Designing a miniprotein binder for HigA

How can a small protein cover a greasy patch while accommodating the charged groups around it? That is the problem posed by killer suppression protein HigA, where a largely helical site sets alanine, valine and methionine among lysines and arginines. All structures and outcomes here are model predictions, so experiments might show different effects on binding.

Target sequence: MDIDFRKRKLEKTFNAQSELLKAYGAPMAKAIMKRMAVLRAARDLGQVPVTPPERRHQLADDRDEQYAVDLAHPKRLIFEVNHDPIPRHEDGGIDLTKVTAITIVEVVDYH

Starting binder, 80 residues: MTLEELEREVYAALRRYARSLRPENREVGEDQARYIREALRDLKRRGDDSPESLEAFREMLRLYLRSGREAARFYRRREQ

Structure prediction before any mutation:
């Protein structure tokens, strides 16, 4: 998929292995590199696995219509659809097979 | 297609993939192969041999093998 970043600093960090290692340490940097490789290689969001290690899922509440994939515990990678308009089914849910571009939002701990 | 046919396809693809890895790609590429083997073990344990599940596994196989090859190329180019 086409991948953009919400913040320029995040983009610079994610696009350089040395910056990932410095910002996150080796175990987390390696997890980020693997997840980003899958996100880049996927044709659409529907191809990103809902099973381990990714466990791709849609978020709710204050992160409505955002998505997560797991990193190394306890972190996850948050991203959102980068389409205008957002491709949807007739029921209003996002049509993942038509999502070909995403925006990386942040790395967070989850609870 | 049967689960046994899928298993043979997966191991054949993993052998070709292992031969295609350059030394500098090996760490990331081997992680992707490990995930595929773990997923195959889980599929076999569940006994899910529906056509939909077997095809979904084949799609995941292609995705992971492609992602493992591309990850090493992406960072190597950017760190030169």
């Amino acid at each position: 998929m086409d991948i953009d970043f919400r913040k320029r600093k995040l983009e610079k960090t994610f696009n350089a292995q040395s910056e990932l290692l410095k910002a996150y340490g080796a175990p987390m940097a390696k997890a980020i590199m693997k997840r980003m490789a899958v996100l880049r290689a996927a044709r659409d969001l529907g191809q990103v696995p809902v099973t381990p290690p990714e466990r791709r899922h849609q978020l709710a509440d204050d992160r409505d219509e955002q998505y997560a994939v797991d990193l190394a515990h306890p972190k996850r990678l948050i991203f959102e659809v980068n389409h205008d308009p957002i491709p949807r089914h007739e029921d209003g849910g996002i049509d993942l097979t038509k999502v070909t571009a995403i925006t990386i939002v942040e790395v967070v701990d989850y609870h | 297609m049967t689960l046994e046919e899928l298993e043979r396809e997966v191991y054949a693809a993993l052998r070709r993939y292992a031969r295609s890895l350059r030394p500098e790609n090996r760490e990331v590429g081997e992680d992707q192969a490990r995930y595929i083997r773990e997923a195959l073990r889980d599929l076999k344990r569940r006994g899910d041999d529906s056509p939909e599940s077997l095809e979904a596994f084949r799609e995941m196989l292609r995705l992971y093998l492609r992602s493992g090859r591309e990850a090493a190329r992406f960072y190597r180019r950017r760190e030169q």

Each step makes one or more swaps in the binder and compares the result with the reference, the best design so far. Swaps are carried forward only when they produce a new reference.

Step 1. R66E+F74V+Y75W scores far below the reference, and no reliable pose emerges. Binder Arg66 and Tyr75 had hydrogen-bonded to the target backbone at Ala41 and Phe14, while Phe74 lay against target Asn15 and Arg40. With a charge reversed, one ring removed and another enlarged, no single cause can be identified.

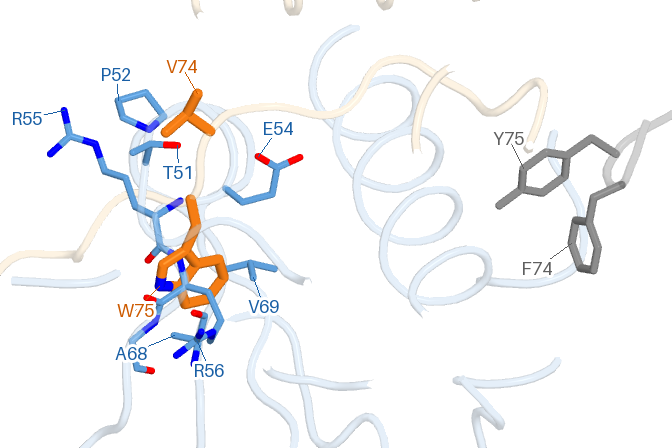
Y75W and F74V laid onto the earlier pose near target Glu54, Arg55 and His57, with old side chains gray, new ones orange and target residues blue. Only one of the repeated predictions is pictured each time, with dashes for its possible hydrogen bonds; a bond that most other predictions lack is treated as absent in the text.

Step 2. E27R+L63M+A71E also scores far below, with its placement uncertain. Binder Glu27 had paired with target Lys30, which arginine would probably repel. The other swaps alter binder Leu63, seated on target Val38, Ala41, Ala42 and Gln47, and put a charge near target Ala37. Any could contribute.

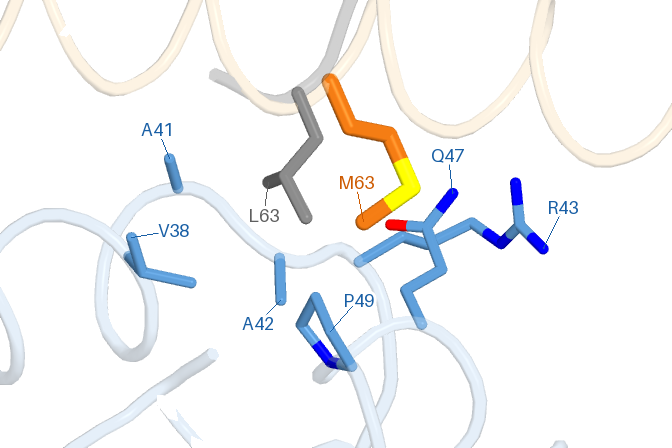
L63M laid onto the earlier pose, near target Val38, Ala41 and Ala42.

Step 3. With E27Q+Y64T+E79K, the design scores far below the reference and cannot be placed with confidence. Glutamine cannot keep the salt bridge to target Lys30, and threonine is probably too short to replace binder Tyr64 against target Pro49 and Glu54. Binder Glu79, which met target Gln17, also reverses charge.

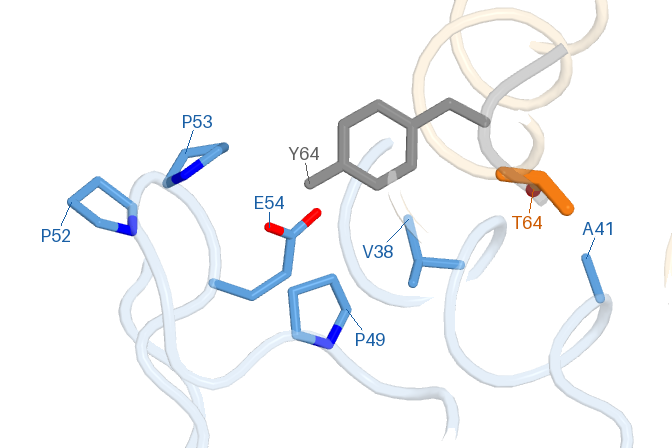
Y64T near target Pro49, Pro53 and Glu54.

Step 4. D31E scores below the reference. Binder Asp31 forms salt bridges with both target Lys30 and Lys34, whereas glutamate keeps only Lys34. The charge is unchanged, so the shorter side chain seems better placed to serve both lysines.

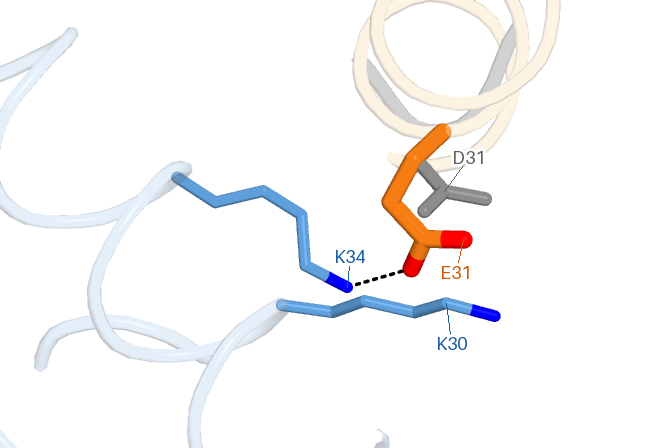
D31E with target Lys30 and Lys34.

Step 5. Y75F scores far above the reference and replaces it. Removing the hydroxyl costs the hydrogen bond to the backbone of target Phe14, but the ring stays on target Gln17, Leu20 and Met33 and adds Asn15 and Ala16. Binder Val28 and Phe74 also reach target Met33 and Met36, respectively. In this setting, improved packing may outweigh the lost bond.

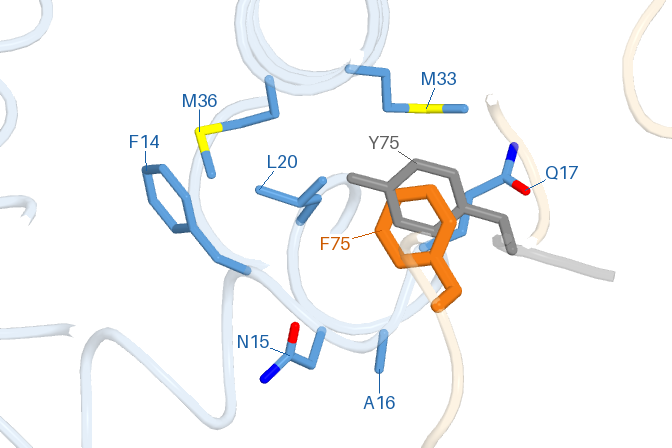
Y75F among target Phe14, Gln17, Leu20 and Met33.

Step 6. Y11E+E59Q+S67A scores below the new reference. Binder positions 11 and 59 have no lasting contact with the target, and Ala67 covers target Ala37 and Val38 as serine did. Binder Phe74 and Phe75 lose some packing, but the contacts do not reveal which swap is responsible.

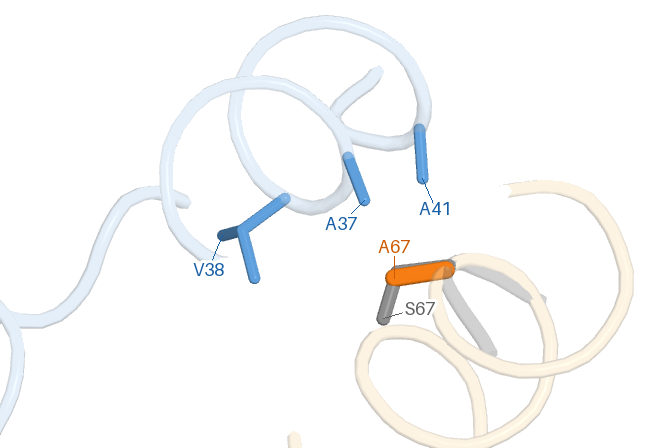
S67A beside target Ala37, Val38 and Ala41.

Step 7. A72L scores below the reference. Binder Ala72 makes no steady contact, and leucine only grazes target Gln17 and Met33. Meanwhile binder Tyr64 leaves target Val38 and Phe75 leaves target Gln17, so the added bulk may disturb its neighbors for little return.

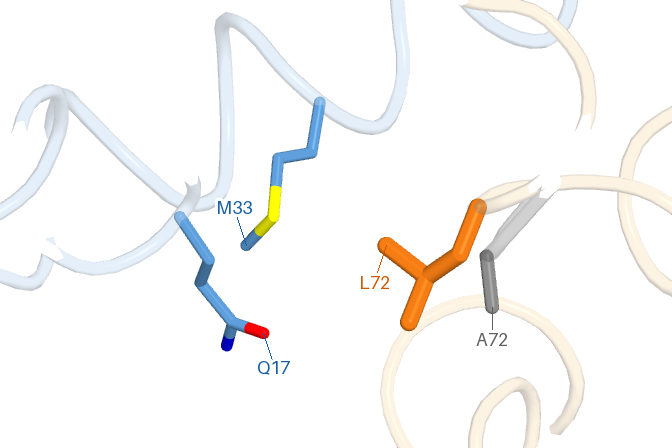
A72L near target Gln17 and Met33.

Step 8. The combination Y64F+R66W+E79T scores far below, leaving no dependable pose. Phenylalanine lacks the hydroxyl that binder Tyr64 offers to target Glu54, and tryptophan puts a bulky ring where Arg66 lay on target Ala41. Binder Glu79 had no persistent contact. The first two swaps are plausible causes, but neither is isolated.

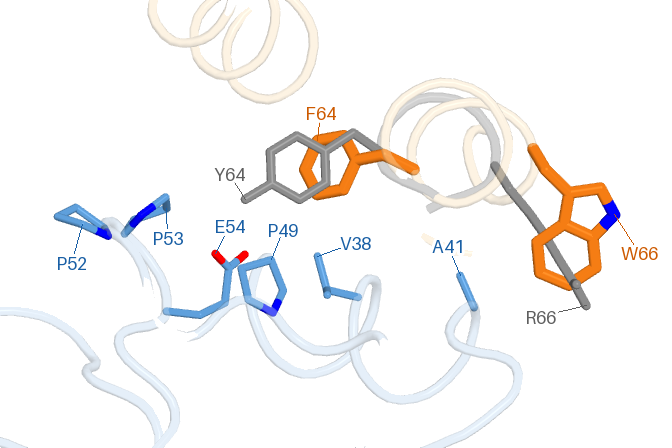
Y64F and R66W laid onto the earlier pose, near target Ala41, Pro49 and Glu54.

Step 9. A56L scores far below the reference. Neither side chain holds a contact with the target, yet the binder shifts and its Phe75 loses target Ala16 and Gln17. The effect is presumably indirect, perhaps through the packing of the binder's own helices.

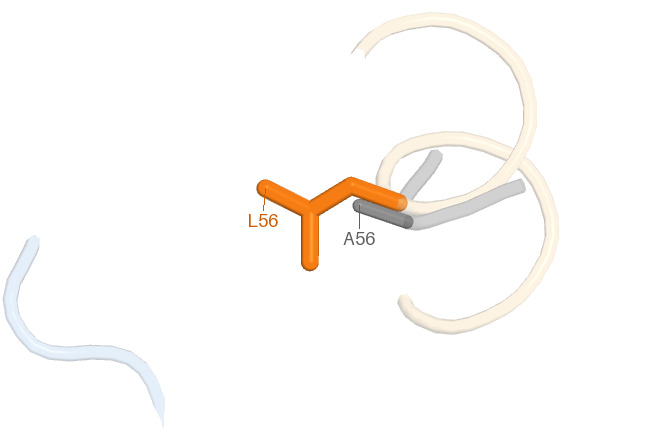
A56L, with no target residue near enough to be drawn.

Step 10. For L63I, the design scores below the reference. Isoleucine keeps target Ala41 and Ala42 but trades Val38 for Gln47, which binder Glu59 now also meets. The two side chains are equal in size, so branching next to the backbone may suit this helical position less well.

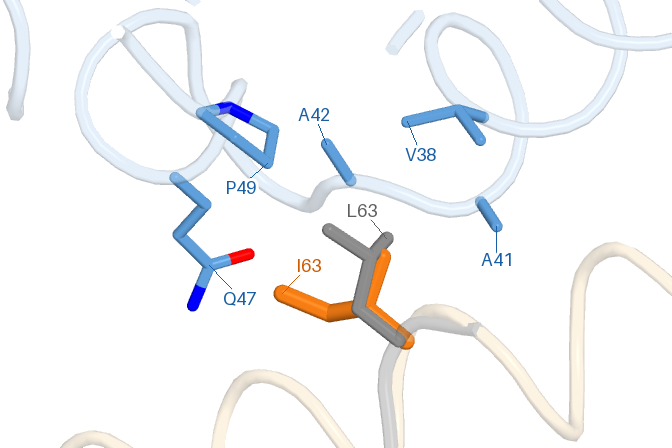
L63I among target Val38, Ala41, Ala42 and Gln47.

Step 11. Y35W scores about level with the reference and is not kept. Tryptophan still rests on target Pro53 but loses tyrosine's hydrogen bond to target Lys34. Binder Glu27 loses its salt bridge too, while one unfavorable pairing of positive charges disappears and another appears. Either ring seems acceptable.

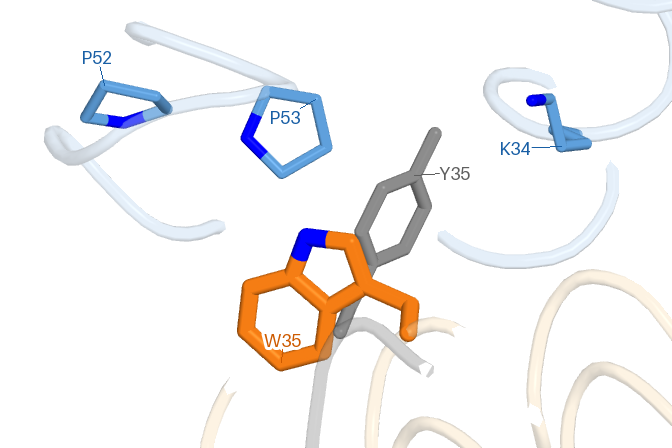
Y35W beside target Lys34, Pro52 and Pro53.

Step 12. V28T+L63F+R77A scores far below the reference, without a trustworthy pose. Threonine adds polarity where binder Val28 meets target Met33 and Lys34, and phenylalanine may crowd the seat of binder Leu63 on target Val38, Ala41 and Ala42. Binder Arg77 had no regular partner on the target. Their separate effects are unknown.

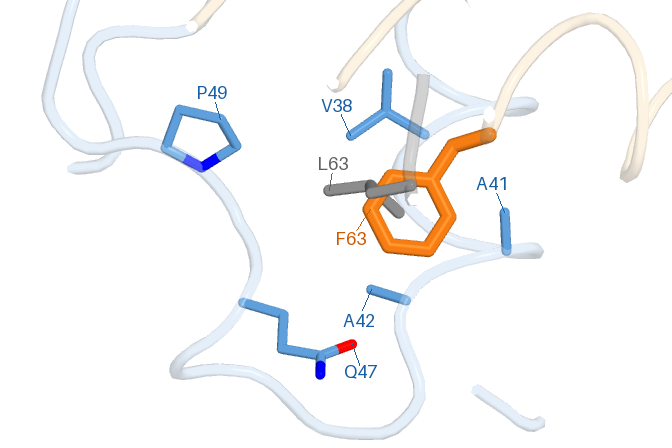
L63F near target Val38, Ala41 and Ala42.

Step 13. S20A+Q32F+S67A scores above the reference, and all three swaps are carried forward. Binder Gln32 only brushed target Lys34 and Val38, whereas phenylalanine packs against both and against Ala37, a good chemical match for this nonpolar stretch. Binder Ala67 retains serine's contacts, and position 20 stays off the interface. The new ring is a plausible source of the gain, though it is not tested alone.

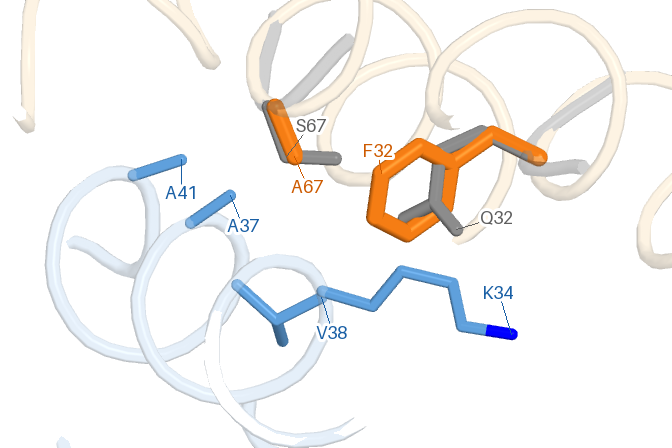
S67A and Q32F by target Lys34, Ala37 and Val38.

Step 14. V28L scores much the same as the new reference, so valine stays. Leucine keeps target Met33 and Lys34 and extends to Lys30. The position appears to accept either aliphatic side chain, with no clear reward for the extra reach.

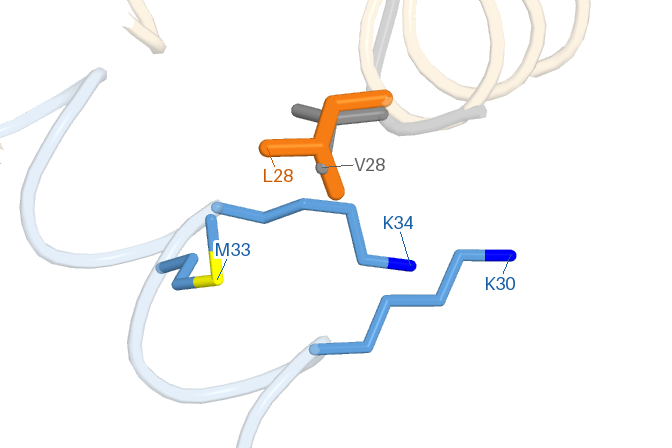
V28L with target Lys30, Met33 and Lys34.

Step 15. E27W scores on a par with the reference and is set aside. The salt bridge to target Lys30 gives way to packing on target Gln17, Lys30 and Met33, and the binder backbone hydrogen-bonds to Lys30. Packing may compensate for the lost charge pair.

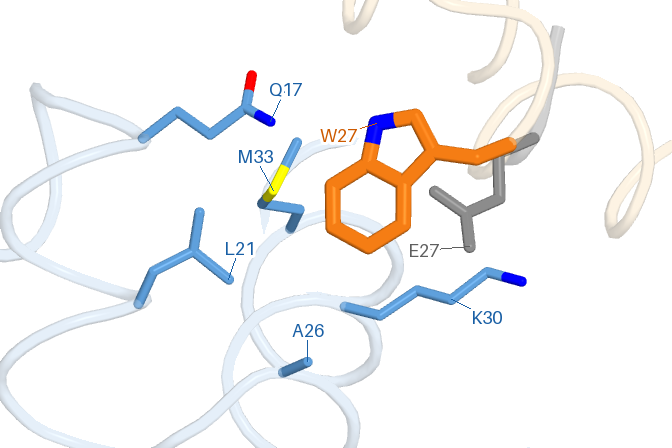
E27W near target Gln17, Lys30 and Met33.

Step 16. A72L, now on the updated reference, scores about even and is not retained. Leucine again just skims target Gln17 and Met33, while binder Phe75 loses target Leu20. The cost seen in step 7 apparently depends on the surrounding sequence, but neither setting rewards the larger residue.

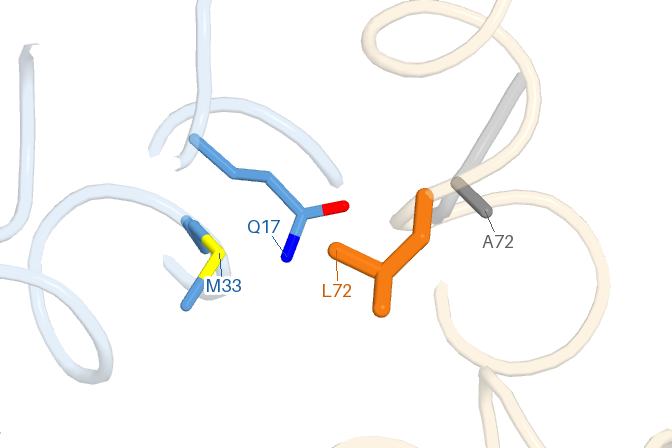
A72L beside target Gln17 and Met33.

Step 17. F32W scores far below the reference. Tryptophan touches the same target residues, Lys34, Ala37 and Val38, but binder Tyr35, Phe74 and Phe75 lose packing on target Lys34, Ala37 and Phe14, respectively. Although other contacts form, the larger ring may keep the two surfaces from seating well.

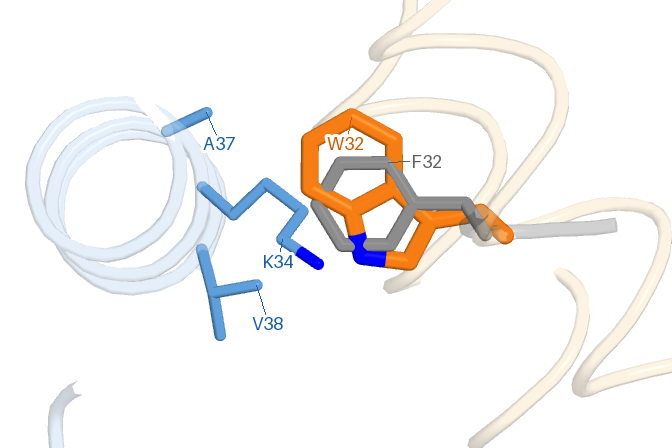
F32W against target Lys34, Ala37 and Val38.

Step 18. F75Y scores roughly level with the reference, which keeps phenylalanine. Tyrosine restores the hydrogen bond to the backbone of target Phe14 and adds target Asn15, Ala16 and Gln17, but leaves Met36. Since this reverses step 5 without a matching loss, phenylalanine's advantage seems to depend on the rest of the binder.

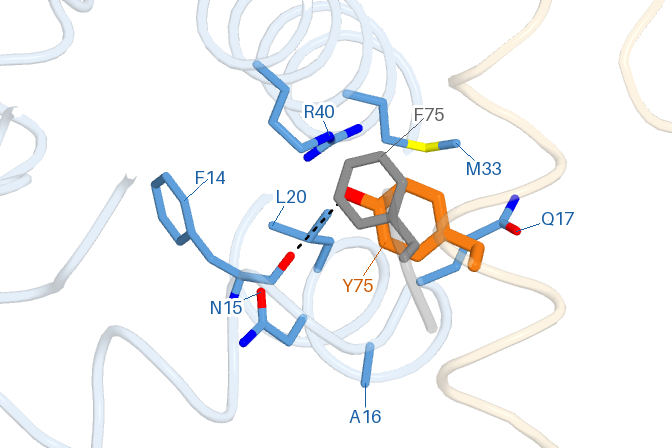
F75Y among target Phe14, Gln17, Leu20 and Met33.

Step 19. F32Y+R66M+A67V scores below the reference. Binder Tyr32 gains a hydrogen bond to the backbone of target Lys34 but loses target Ala37. Binder Met66 still lies on target Ala41, without arginine's hydrogen bond, and Val67 keeps alanine's contacts. Packing on Lys34 by binder Asp31 and Tyr35 is also lost, and the decline cannot be assigned to one swap.

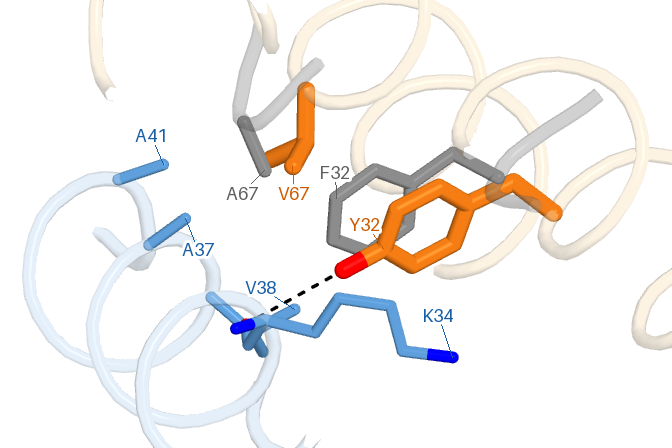
F32Y and A67V near target Lys34, Ala37 and Val38.

The best design overall comes from step 13 and carries S20A+Q32F+S67A+Y75F. It scores far above the start, and its interface is predicted with confidence.

Final binder: MTLEELEREVYAALRRYARALRPENREVGEDFARYIREALRDLKRRGDDSPESLEAFREMLRLYLRAGREAARFFRRREQ

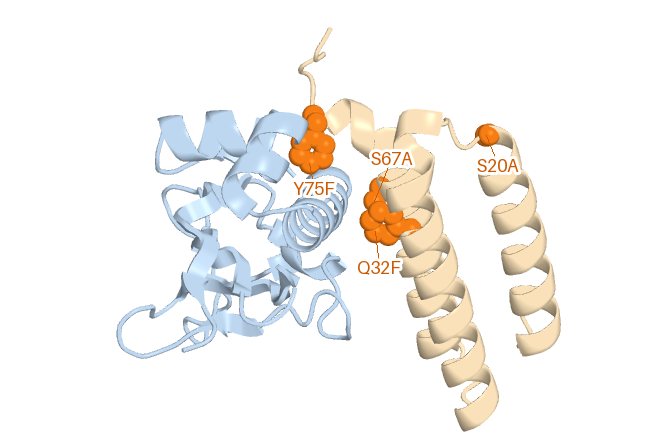
The final complex, with the target pale blue, the binder pale orange and side chains that differ from the start as orange spheres.

What does HigA want from a binder? The predictions favor closely fitted nonpolar side chains along its helix: binder Phe32 and Ala67 over target Ala37 and Val38, Leu63 against target Val38, Ala41 and Ala42, and valine or leucine at 28 against target Met33. Binder Phe74 covers target Ala37 and Arg40. Position 75 suits an aromatic ring beside target Leu20 and Met33, with phenylalanine matching or beating tyrosine, depending on context.

Around this core, the predictions favor binder Asp31 between target Lys30 and Lys34, while position 27 accepts glutamate or tryptophan and position 35 tyrosine or tryptophan. Binder Tyr64 and Arg66 hydrogen-bond to target Glu54 and the Ala41 backbone, though neither is tested alone. The predictions argue against tryptophan at 32, isoleucine at 63, glutamate at 31 and leucine at 56, and give no reason to enlarge Ala72.